Mutating an antibody against a bacterial PIN domain

Our target is a PIN domain-containing protein from bacteria.

Target sequence: MPGSVSGPAVLDASAVLAWLRAEPGAEVVETYLDAAVLSAVNLSEVYQKLAQRGVDADRTLRQLRTLGIRAEPVTAADAVTAATLWPATRAAGLSLGDRCCLALATRLDGPAITADTAWTALDVGVTVVPIR

Starting antibody, heavy chain (HC) and light chain (LC), each numbered sequentially: VH: EVQLQESGPSLVKPSQTLSLTCSVTGDSVLGRHWSWIRKFPGNKLEYMGYITMLGNTVYHPSLKSRISITRDTSKNQYYLQLNSVTTEDTATYYCASYSGKVWGAGTTVTVSS VL: DIVLTQSPATLSVTPGDSVSLSCRASQSIDRYLHWYQQKSHESPRLLIKYATQSLSGIPSRFSGSGSGTDFTLSINSVETEDFGMYFCQQAPGRIRTFGGGTKLEIK

A model of the two together, with the target as the first chain:
Amino acid sequence: MPGSVSGPAVLDASAVLAWLRAEPGAEVVETYLDAAVLSAVNLSEVYQKLAQRGVDADRTLRQLRTLGIRAEPVTAADAVTAATLWPATRAAGLSLGDRCCLALATRLDGPAITADTAWTALDVGVTVVPIR
Amino acid sequence: EVQLQESGPSLVKPSQTLSLTCSVTGDSVLGRHWSWIRKFPGNKLEYMGYITMLGNTVYHPSLKSRISITRDTSKNQYYLQLNSVTTEDTATYYCASYSGKVWGAGTTVTVSS
Amino acid sequence: DIVLTQSPATLSVTPGDSVSLSCRASQSIDRYLHWYQQKSHESPRLLIKYATQSLSGIPSRFSGSGSGTDFTLSINSVETEDFGMYFCQQAPGRIRTFGGGTKLEIK
């Protein structure tokens, strides 16, 4: 039995979009959807990407919530945690949104799920699960 | 509770197009990824393909040249179209949610002249 | 393409026996394997997702194990309602391939 993490999986925007678009790794994302969470910053990124393509982003996000994905606010503590992650993540080019995903995973004691394999080499204090 | 029901012909002639409908109740057809699966005589299952919440499709490579999966949000249905059928396409066809948690009852289609 | 080989093709048992059904993948699929049951005249029923995770409402006598290329569905103390076909399904990748199935039948 896997027993390393106890909290919900935290998806970054790339993981959510990969599942929605049937990109490589979508089935890995599927393993986490039942109880996954999404930072409000990553929710904003997903919304933007869908809207840019002419997709009904409001409907799509409502349907993701029906499947069990919950949005979490960025707290002031999360913002500070995201800032403290900059030294470990700057060389790999992680954005503020990426660091907010990691900060949420830290707060919830859960894995961070991403399509970006660069995260796996980073010492960021949470389990990183690449989808491809 | 999500429920799925297949409908369509039980007999199709070789070289024709097989068209099946899956009626979705208890959820929006936009609410999930939806699959078509078939079971051949001899109890072999084949995953034919699926359509995503966004309308993207993924098909089994052996079927890619003749399969189409589509949907209609106004009727809350999704569809299978399989062109140029042969007797080897005789099977029981199922619609199912992508997760595999919800299945239709299945519809048996015989391809025979 | 990944091929899933299920063995044995048929397993004849007496109710009360404990059994193991095997599924072997042609290359590693990590933990990404599902198990389905299909009884006569019924639709497939998902029993185990991701090698080991039982779905809600599945009797505790069903359990899954394995990772990589070798996976097992175990049924402790087979009951009469358990007879039927069992299929493994590859979950990872874009093609969700099924194994050839194992028929569990009464001896």
């Amino acid at each position: 039995m896997p027993g390393s993490v106890s909290g919900p999986a935290v998806l970054d925007a790339s993981a959510v979009l990969a599942w929605l678009r049937a990109e490589p790794g979508a089935e890995v994302v599927e393993t986490y959807l039942d109880a996954a969470v999404l930072s409000a910053v990553n929710l904003s990124e997903v919304y933007q990407k869908l809207a840019q393509r002419g997709v009904d982003a409001d409907r799509t996000l409502r349907q993701l919530r029906t499947l069990g994905i919950r949005a979490e606010p960025v707290t002031a503590a999360d913002a500070v945690t995201a800032a403290t992650l900059w030294p470990a993540t700057r060389a790999a080019g992680l954005s503020l949104g990426d660091r907010c995903c990691l900060a949420l995973a830290t707060r919830l004691d859960g894995p961070a799920i991403t399509a970006d394999t660069a995260w796996t080499a980073l010492d960021v204090g949470v389990t990183v699960v690449p989808i491809r | 509770e999500v429920q799925l029901q297949e409908s369509g012909p039980s007999l199709v002639k070789p070289s024709q197009t097989l068209s099946l409908t899956c009626s979705v109740t208890g959820d929006s057809v936009l609410g999930r990824h939806w699959s078509w699966i078939r079971k051949f005589p001899g109890n072999k299952l084949e995953y034919m393909g699926y359509i995503t919440m966004l309308g993207n499709t993924v098909y089994h490579p052996s079927l890619k040249s003749r399969i189409s999966i589509t949907r209609d949000t106004s009727k809350n249905q999704y569809y299978l179209q399989l062109n140029s059928v042969t007797t080897e396409d005789t099977a029981t066809y199922y619609c199912a949610s992508y997760s595999g948690k919800v299945w239709g009852a299945g519809t048996t289609v015989t391809v025979s002249s | 393409d990944i091929v899933l080989t299920q063995s044995p093709a048929t397993l004849s048992v007496t109710p009360g026996d404990s059994v193991s059904l095997s599924c072997r993948a042609s290359q590693s699929i990590d933990r990404y394997l599902h198990w389905y049951q299909q009884k006569s005249h019924e639709s497939p029923r998902l029993l185990i997702k991701y090698a080991t995770q039982s779905l809600s409402g599945i009797p505790s006598r069903f359990s899954g194990s394995g990772s990589g290329t070798d996976f097992t569905l175990s049924i402790n103390s087979v009951e009469t309602e358990d007879f039927g076909m069992y299929f493994c399904q590859q979950a990872p990748g874009r093609i969700r391939t099924f194994g050839g199935g194992t028929k569990l039948e009464i001896k």

Every structure and every verdict on binding here comes from scoring predicted interfaces, and none is measured.

1. We begin with HC L30I + LC Y50Q + LC A91E, which ranks worse than the starting antibody. The mutations rearrange a branched side chain in CDR-H1, remove a ring from CDR-L2 and put an acid in CDR-L3. The model cannot place either antibody on the target with confidence, so we have no contacts to explain the drop. The start is our current lead.

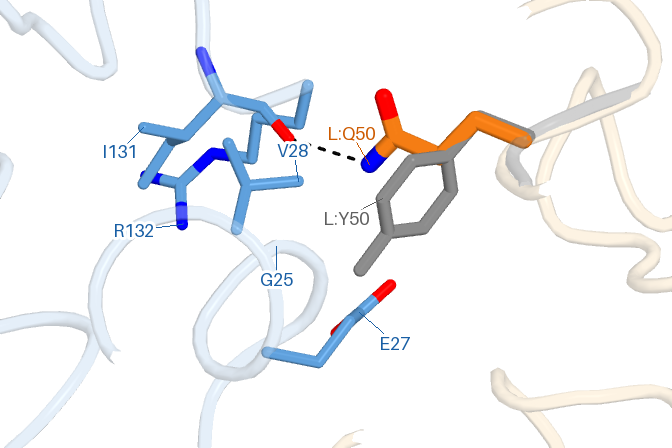
LC Y50Q with target Glu27, Val28 and Ile131, the old binder overlaid on the new pose, with the old side chain gray, the new one orange and target residues blue. Throughout, dashed lines are the polar contacts of just the one model drawn; the description keeps to bonds found in a majority of the models.

2. With LC Y32D + LC Y50H + LC Q90P, predicted affinity is lower. Tyrosines in CDR-L1 and CDR-L2 give way to smaller polar residues, and proline restricts the backbone of CDR-L3. The pose is still uncertain, so we cannot say which change matters.

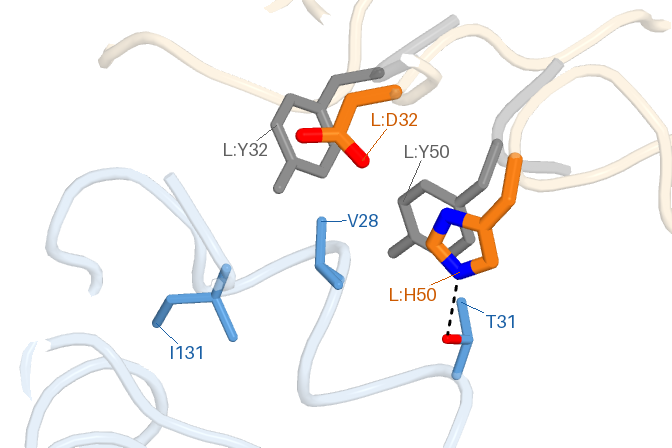
LC Y50H and LC Y32D with target Val28, Thr31 and Ile131, the old binder overlaid on the new pose.

3. The mutant HC L30K + HC S99N + LC Y32N scores below the current lead. It adds a positive charge to CDR-H1 and asparagines to CDR-H3 and CDR-L1. Such groups need well-placed partners to repay the cost of shedding water, but without a reliable pose we cannot tell whether they find any.

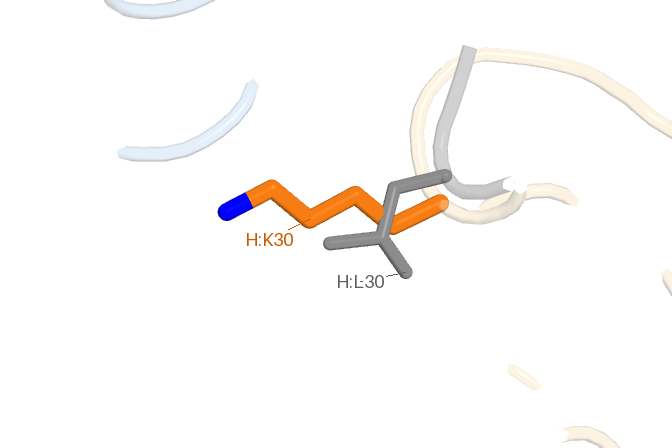
HC L30K, the old binder overlaid on the new pose, with no target residue near enough to draw.

4. Next is HC G31H + HC Y50W + HC Y98I, which is less likely to bind, by the model. CDR-H1 and CDR-H2 gain bulk, while CDR-H3 trades an aromatic ring for a branched hydrocarbon. The antibody again has no settled position on the target.

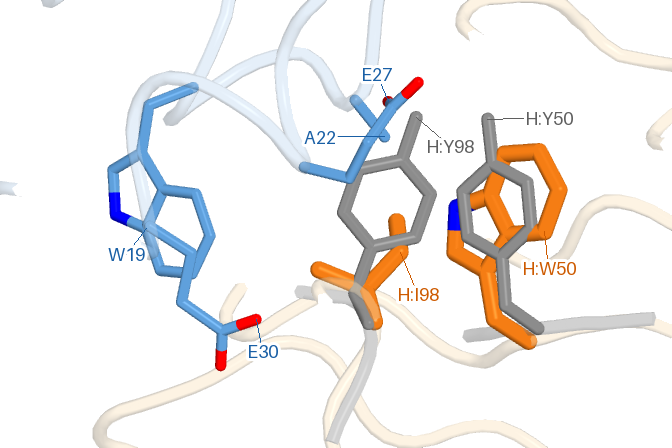
HC Y98I and HC Y50W with target Trp19, Ala22, Glu27 and Glu30, the old binder overlaid on the new pose.

5. For HC L30M + HC H33Y + HC N56D, predicted binding is reduced. CDR-H1 receives a more flexible side chain and a larger ring, and CDR-H2 a negative charge. No trustworthy contacts emerge to account for the result.

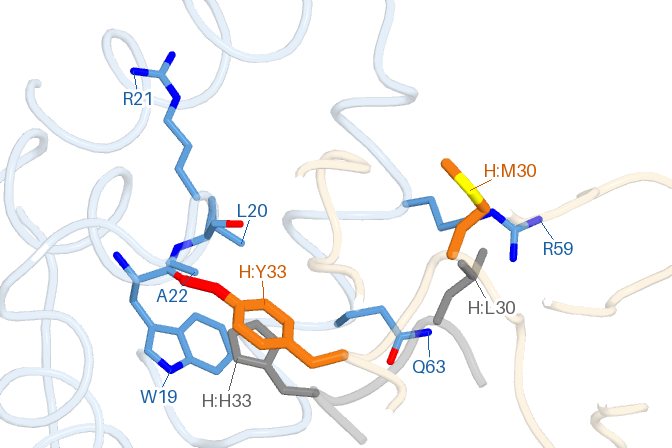
HC H33Y and HC L30M with target Trp19, Leu20, Arg59 and Gln63.

6. HC S28R + HC Y98F + LC G93D ranks worse than the current lead. Here CDR-H1 gains a positive charge, CDR-H3 loses a hydroxyl, and an acid replaces a flexible glycine in CDR-L3. The docking remains too doubtful to separate their effects.

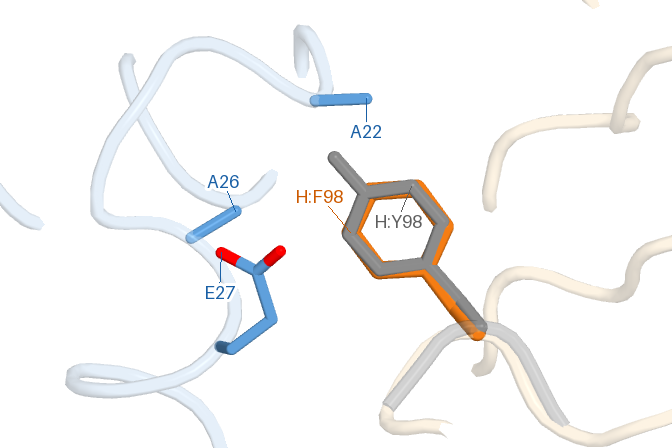
HC Y98F with target Ala22, Ala26 and Glu27, the old binder overlaid on the new pose.

7. Now take HC M53S alone: its predicted affinity is lower. This time the loss belongs to one position in CDR-H2. Serine offers far less nonpolar surface than methionine, which may be the reason, though neither version gives a dependable pose.

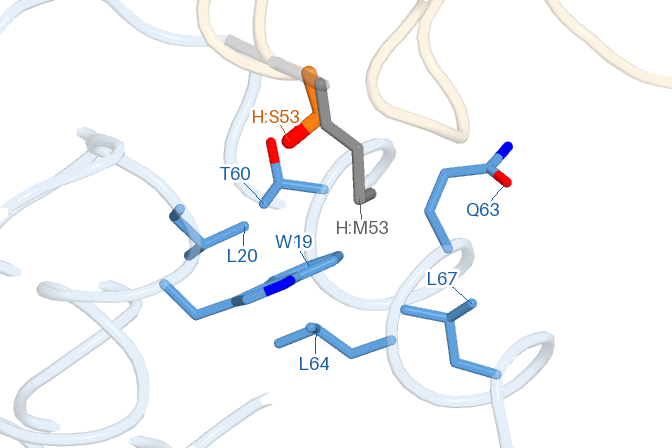
HC M53S with target Trp19, Leu20, Leu64 and Leu67.

8. The combination HC M53E + HC S99N + HC K101N scores below the current lead. An acid replaces that same methionine, and CDR-H3 loses a positive charge. The result fits a preference for a nonpolar residue at HC 53, but with accompanying mutations and no clear pose, it is weak evidence.

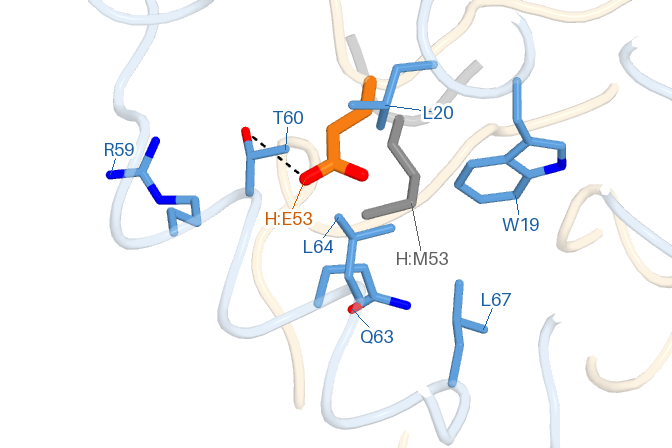
HC M53E with target Trp19, Leu20, Gln63 and Leu67.

9. With HC Y98F on its own, predicted binding is essentially unchanged. We do now get a pose we can read, with HC Phe98 in CDR-H3 resting against target Glu30. A neutral ring can cover part of a glutamate but cannot balance its charge, which may be why so little is gained. We keep the starting antibody.

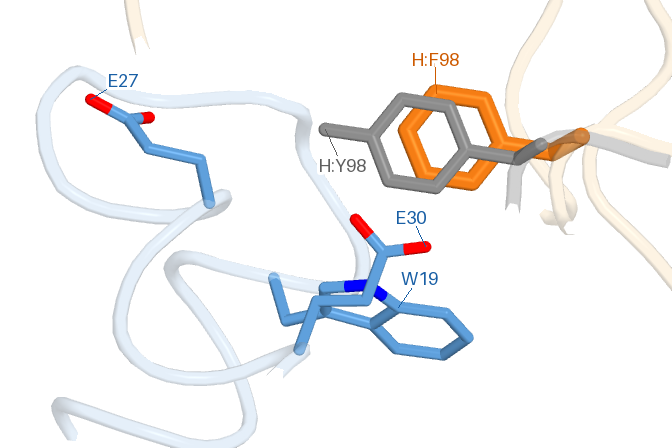
HC Y98F with target Trp19, Glu27 and Glu30.

10. At the same position, HC Y98R scores far above the current lead. Where tyrosine gave no convincing pose, HC Arg98 forms a salt bridge with Glu30, on a target helix. Because this is a single mutation, arginine gets the credit. The likely reason is that it supplies the opposite charge that tyrosine and phenylalanine lack. This mutant becomes the current lead.

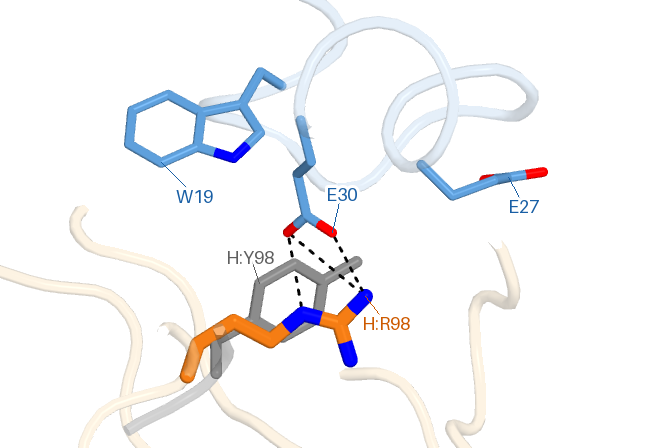
HC Y98R with target Trp19, Glu27 and Glu30.

11. In CDR-H2, HC Y50I + HC L54P + HC N56F ranks worse. HC Tyr50 lay against target Ala22, which isoleucine only grazes. HC Leu54 nestled among target Leu20, Leu50 and Val55, whereas proline meets Leu20 and Thr60. HC Phe56 keeps the asparagine's contact with target Arg21 and extends to Leu50, Arg53 and Val55. The antibody shifts, pulling HC Thr52 off target Ala22 and HC Met53 off target Leu20, and the bridge from HC Arg98 to target Glu30 breaks. The ring's new contacts apparently cannot repay those losses, and the current lead stands.

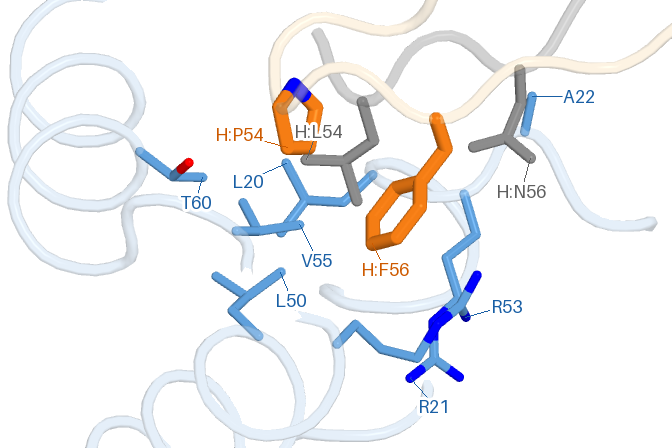
HC L54P and HC N56F with target Leu20, Arg21, Leu50, Arg53, Val55 and Thr60.

12. The mutant HC M53T + HC L54M + LC R94F is far less likely to bind, by the model. In the current lead, HC Met53 covers target Trp19, Leu20 and Leu67, and HC Leu54 fills the hydrophobic patch alongside. LC Arg94, in CDR-L3, pairs with target Glu27 and hydrogen-bonds to the backbone of target Ala22. After the mutations, the model no longer finds a reliable pose. Given the serine result, a short polar residue at HC 53 is a reasonable suspect, but the other changes may contribute.

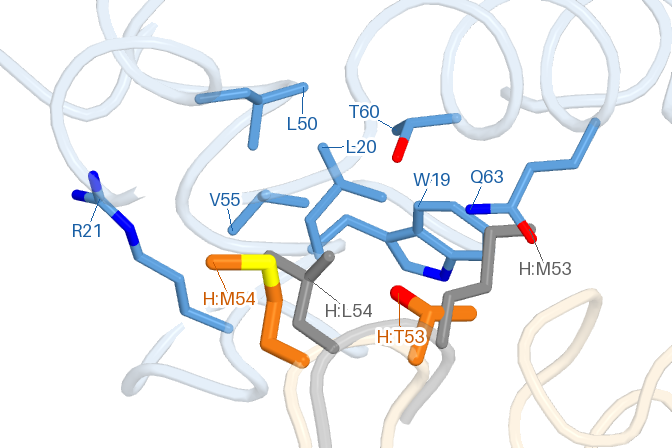
HC L54M and HC M53T with target Trp19, Leu20, Leu50 and Val55.

13. HC R98K scores about level with the current lead. Lysine keeps the salt bridge to target Glu30 and also reaches target Glu27, as does LC Arg96 in this mutant. The extra bridges bring no clear gain, suggesting that a positive charge here matters more than which residue carries it. Arginine stays.

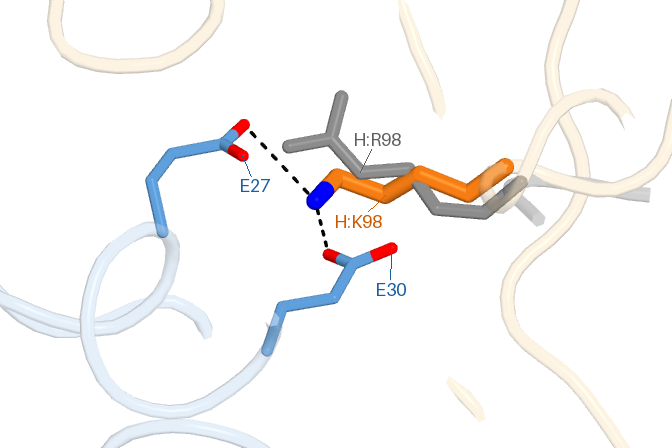
HC R98K with target Glu27 and Glu30.

14. With HC L30T + HC L54I + LC R31H, predicted affinity is higher. HC Thr30 leans on target Arg59 as leucine did, and adds a hydrogen bond to target Gln63. HC Ile54 stays on target Leu20 and Val55 while exchanging Leu50 for Thr60, so that patch keeps a hydrophobic partner. In CDR-L1, LC Arg31 only brushed target Pro2, while histidine settles against target Met1. Any of these could help, and we carry all three into the new current lead.

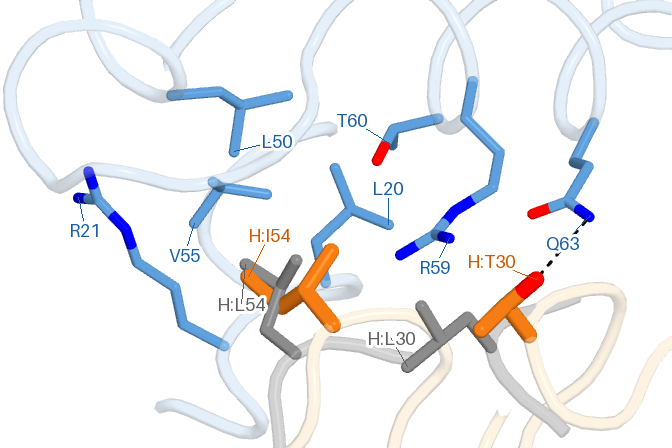
HC L54I and HC L30T with target Leu20, Val55, Arg59, Thr60 and Gln63.

15. For HC N56V + LC Y32M + LC R94A, predicted binding is improved. HC Val56 sits against target Arg21, as asparagine did. LC Tyr32 touched target Thr31, and methionine lies along target Glu27 instead. LC Ala94 gives up the arginine's hydrogen bond to target Ala22 and uses its own backbone to bond with Glu27. Elsewhere, HC Tyr50 and HC Thr52 leave Ala22, while HC Arg98 gains a salt bridge to Glu27 and HC Lys101 gains one to target Asp34. Closer engagement of these acids plausibly outweighs the lost packing, though no single mutation can claim it. This is now the current lead.

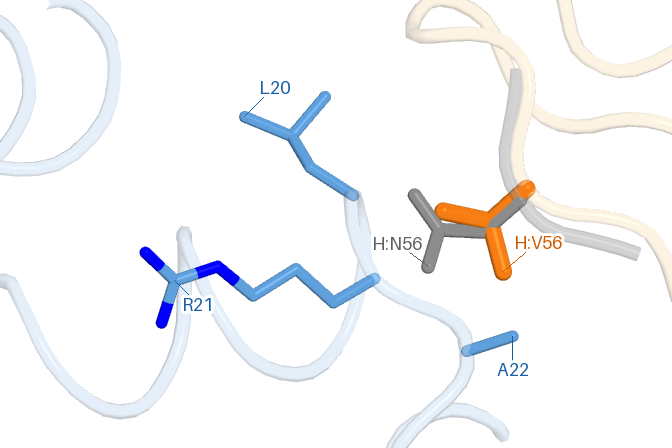
HC N56V with target Leu20, Arg21 and Ala22.

16. HC T30S + HC K101Q + LC R96L ranks much worse. HC Ser30 only skims target Arg59 and Gln63, where threonine packed and hydrogen-bonded. HC Lys101 and LC Arg96 formed salt bridges with target Asp34 and Glu30, respectively, and their neutral replacements hold no lasting contact. HC Arg98 also lets go of target Glu27, HC His33 loses its hydrogen bond to target Trp19, and HC Met53 leaves target Leu67. New packing of HC Tyr50 on target Ala22 and HC Ile54 on target Leu50 does not compensate. The missing charges are the likeliest cause, although serine may share the blame.

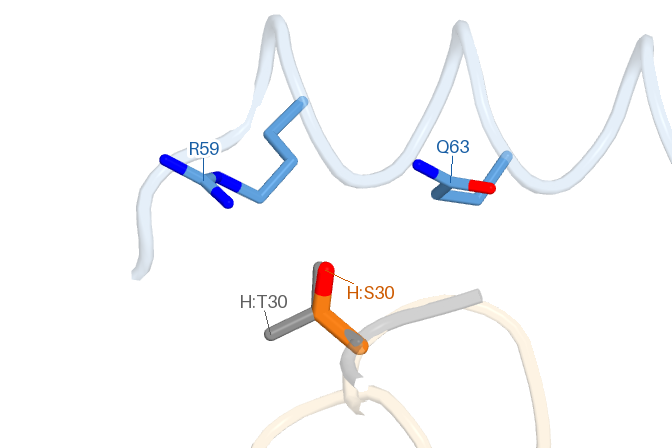
HC T30S with target Arg59 and Gln63.

17. With HC T30Y + HC V56I + LC G93N, predicted affinity is about the same. HC Tyr30 stays against target Arg59 but lacks the hydrogen bond to Gln63. HC Ile56 meets target Arg21 just as valine did, and LC Asn93, like glycine, hardly reaches target Glu27. HC Ile54 picks up target Leu50. So either the lost hydrogen bond matters little or other changes offset it. We keep the current lead.

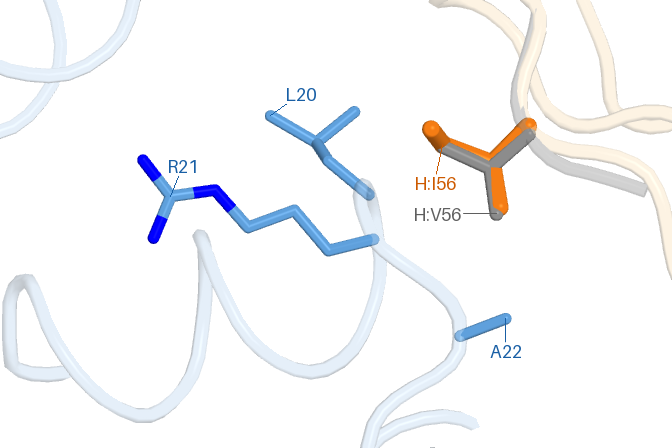
HC V56I with target Leu20, Arg21 and Ala22.

The best design overall is mutant 15. It carries HC L30T + L54I + N56V + Y98R and LC R31H + Y32M + R94A, has a confidently predicted interface, and ranks far better than the start.

Its sequence: VH: EVQLQESGPSLVKPSQTLSLTCSVTGDSVTGRHWSWIRKFPGNKLEYMGYITMIGVTVYHPSLKSRISITRDTSKNQYYLQLNSVTTEDTATYYCASRSGKVWGAGTTVTVSS VL: DIVLTQSPATLSVTPGDSVSLSCRASQSIDHMLHWYQQKSHESPRLLIKYATQSLSGIPSRFSGSGSGTDFTLSINSVETEDFGMYFCQQAPGAIRTFGGGTKLEIK

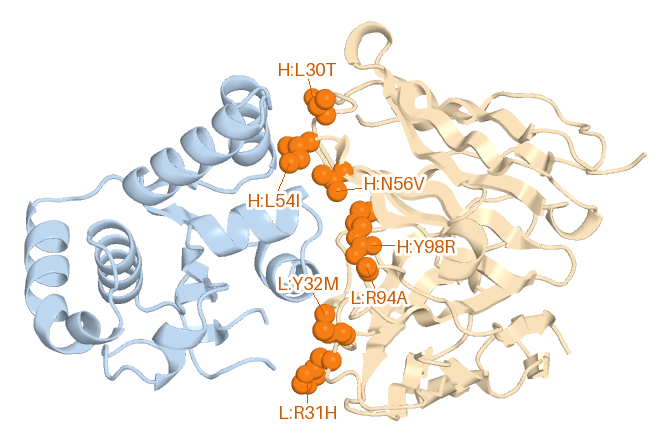
The whole final complex, with the target pale blue, the antibody pale orange and the side chains that differ from the start as orange spheres.

So what does this target want? First, the predictions favor positive charge facing its Glu27, Glu30 and Asp34. The clearest evidence is at HC 98, where arginine or lysine does well and aromatic rings do not. LC Arg96 also pairs with Glu30, while HC Lys101 and the framework residue LC Lys49 pair with Asp34. LC Met32, the backbone of LC Ala94 and LC Tyr50 complete this side by contacting target Glu27 and Thr31.

Second, the predictions favor nonpolar side chains in CDR-H2. HC Met53 spans target Trp19, Leu20, Gln63, Leu64 and Leu67, and isoleucine or leucine at HC 54 covers target Leu20 and Val55. Beside them, HC His33 hydrogen-bonds to target Trp19, and HC Thr52 to the backbone of target Leu20. The edges appear more tolerant: valine or isoleucine at HC 56 suits target Arg21, and threonine or tyrosine at HC 30 suits target Arg59.

The predictions argue against short polar residues at HC 53. With less certainty, since these mutations came in groups, they also argue against neutralizing HC 101 and LC 96, and against reshaping CDR-H2 so much that the antibody slides off its salt bridge to target Glu30.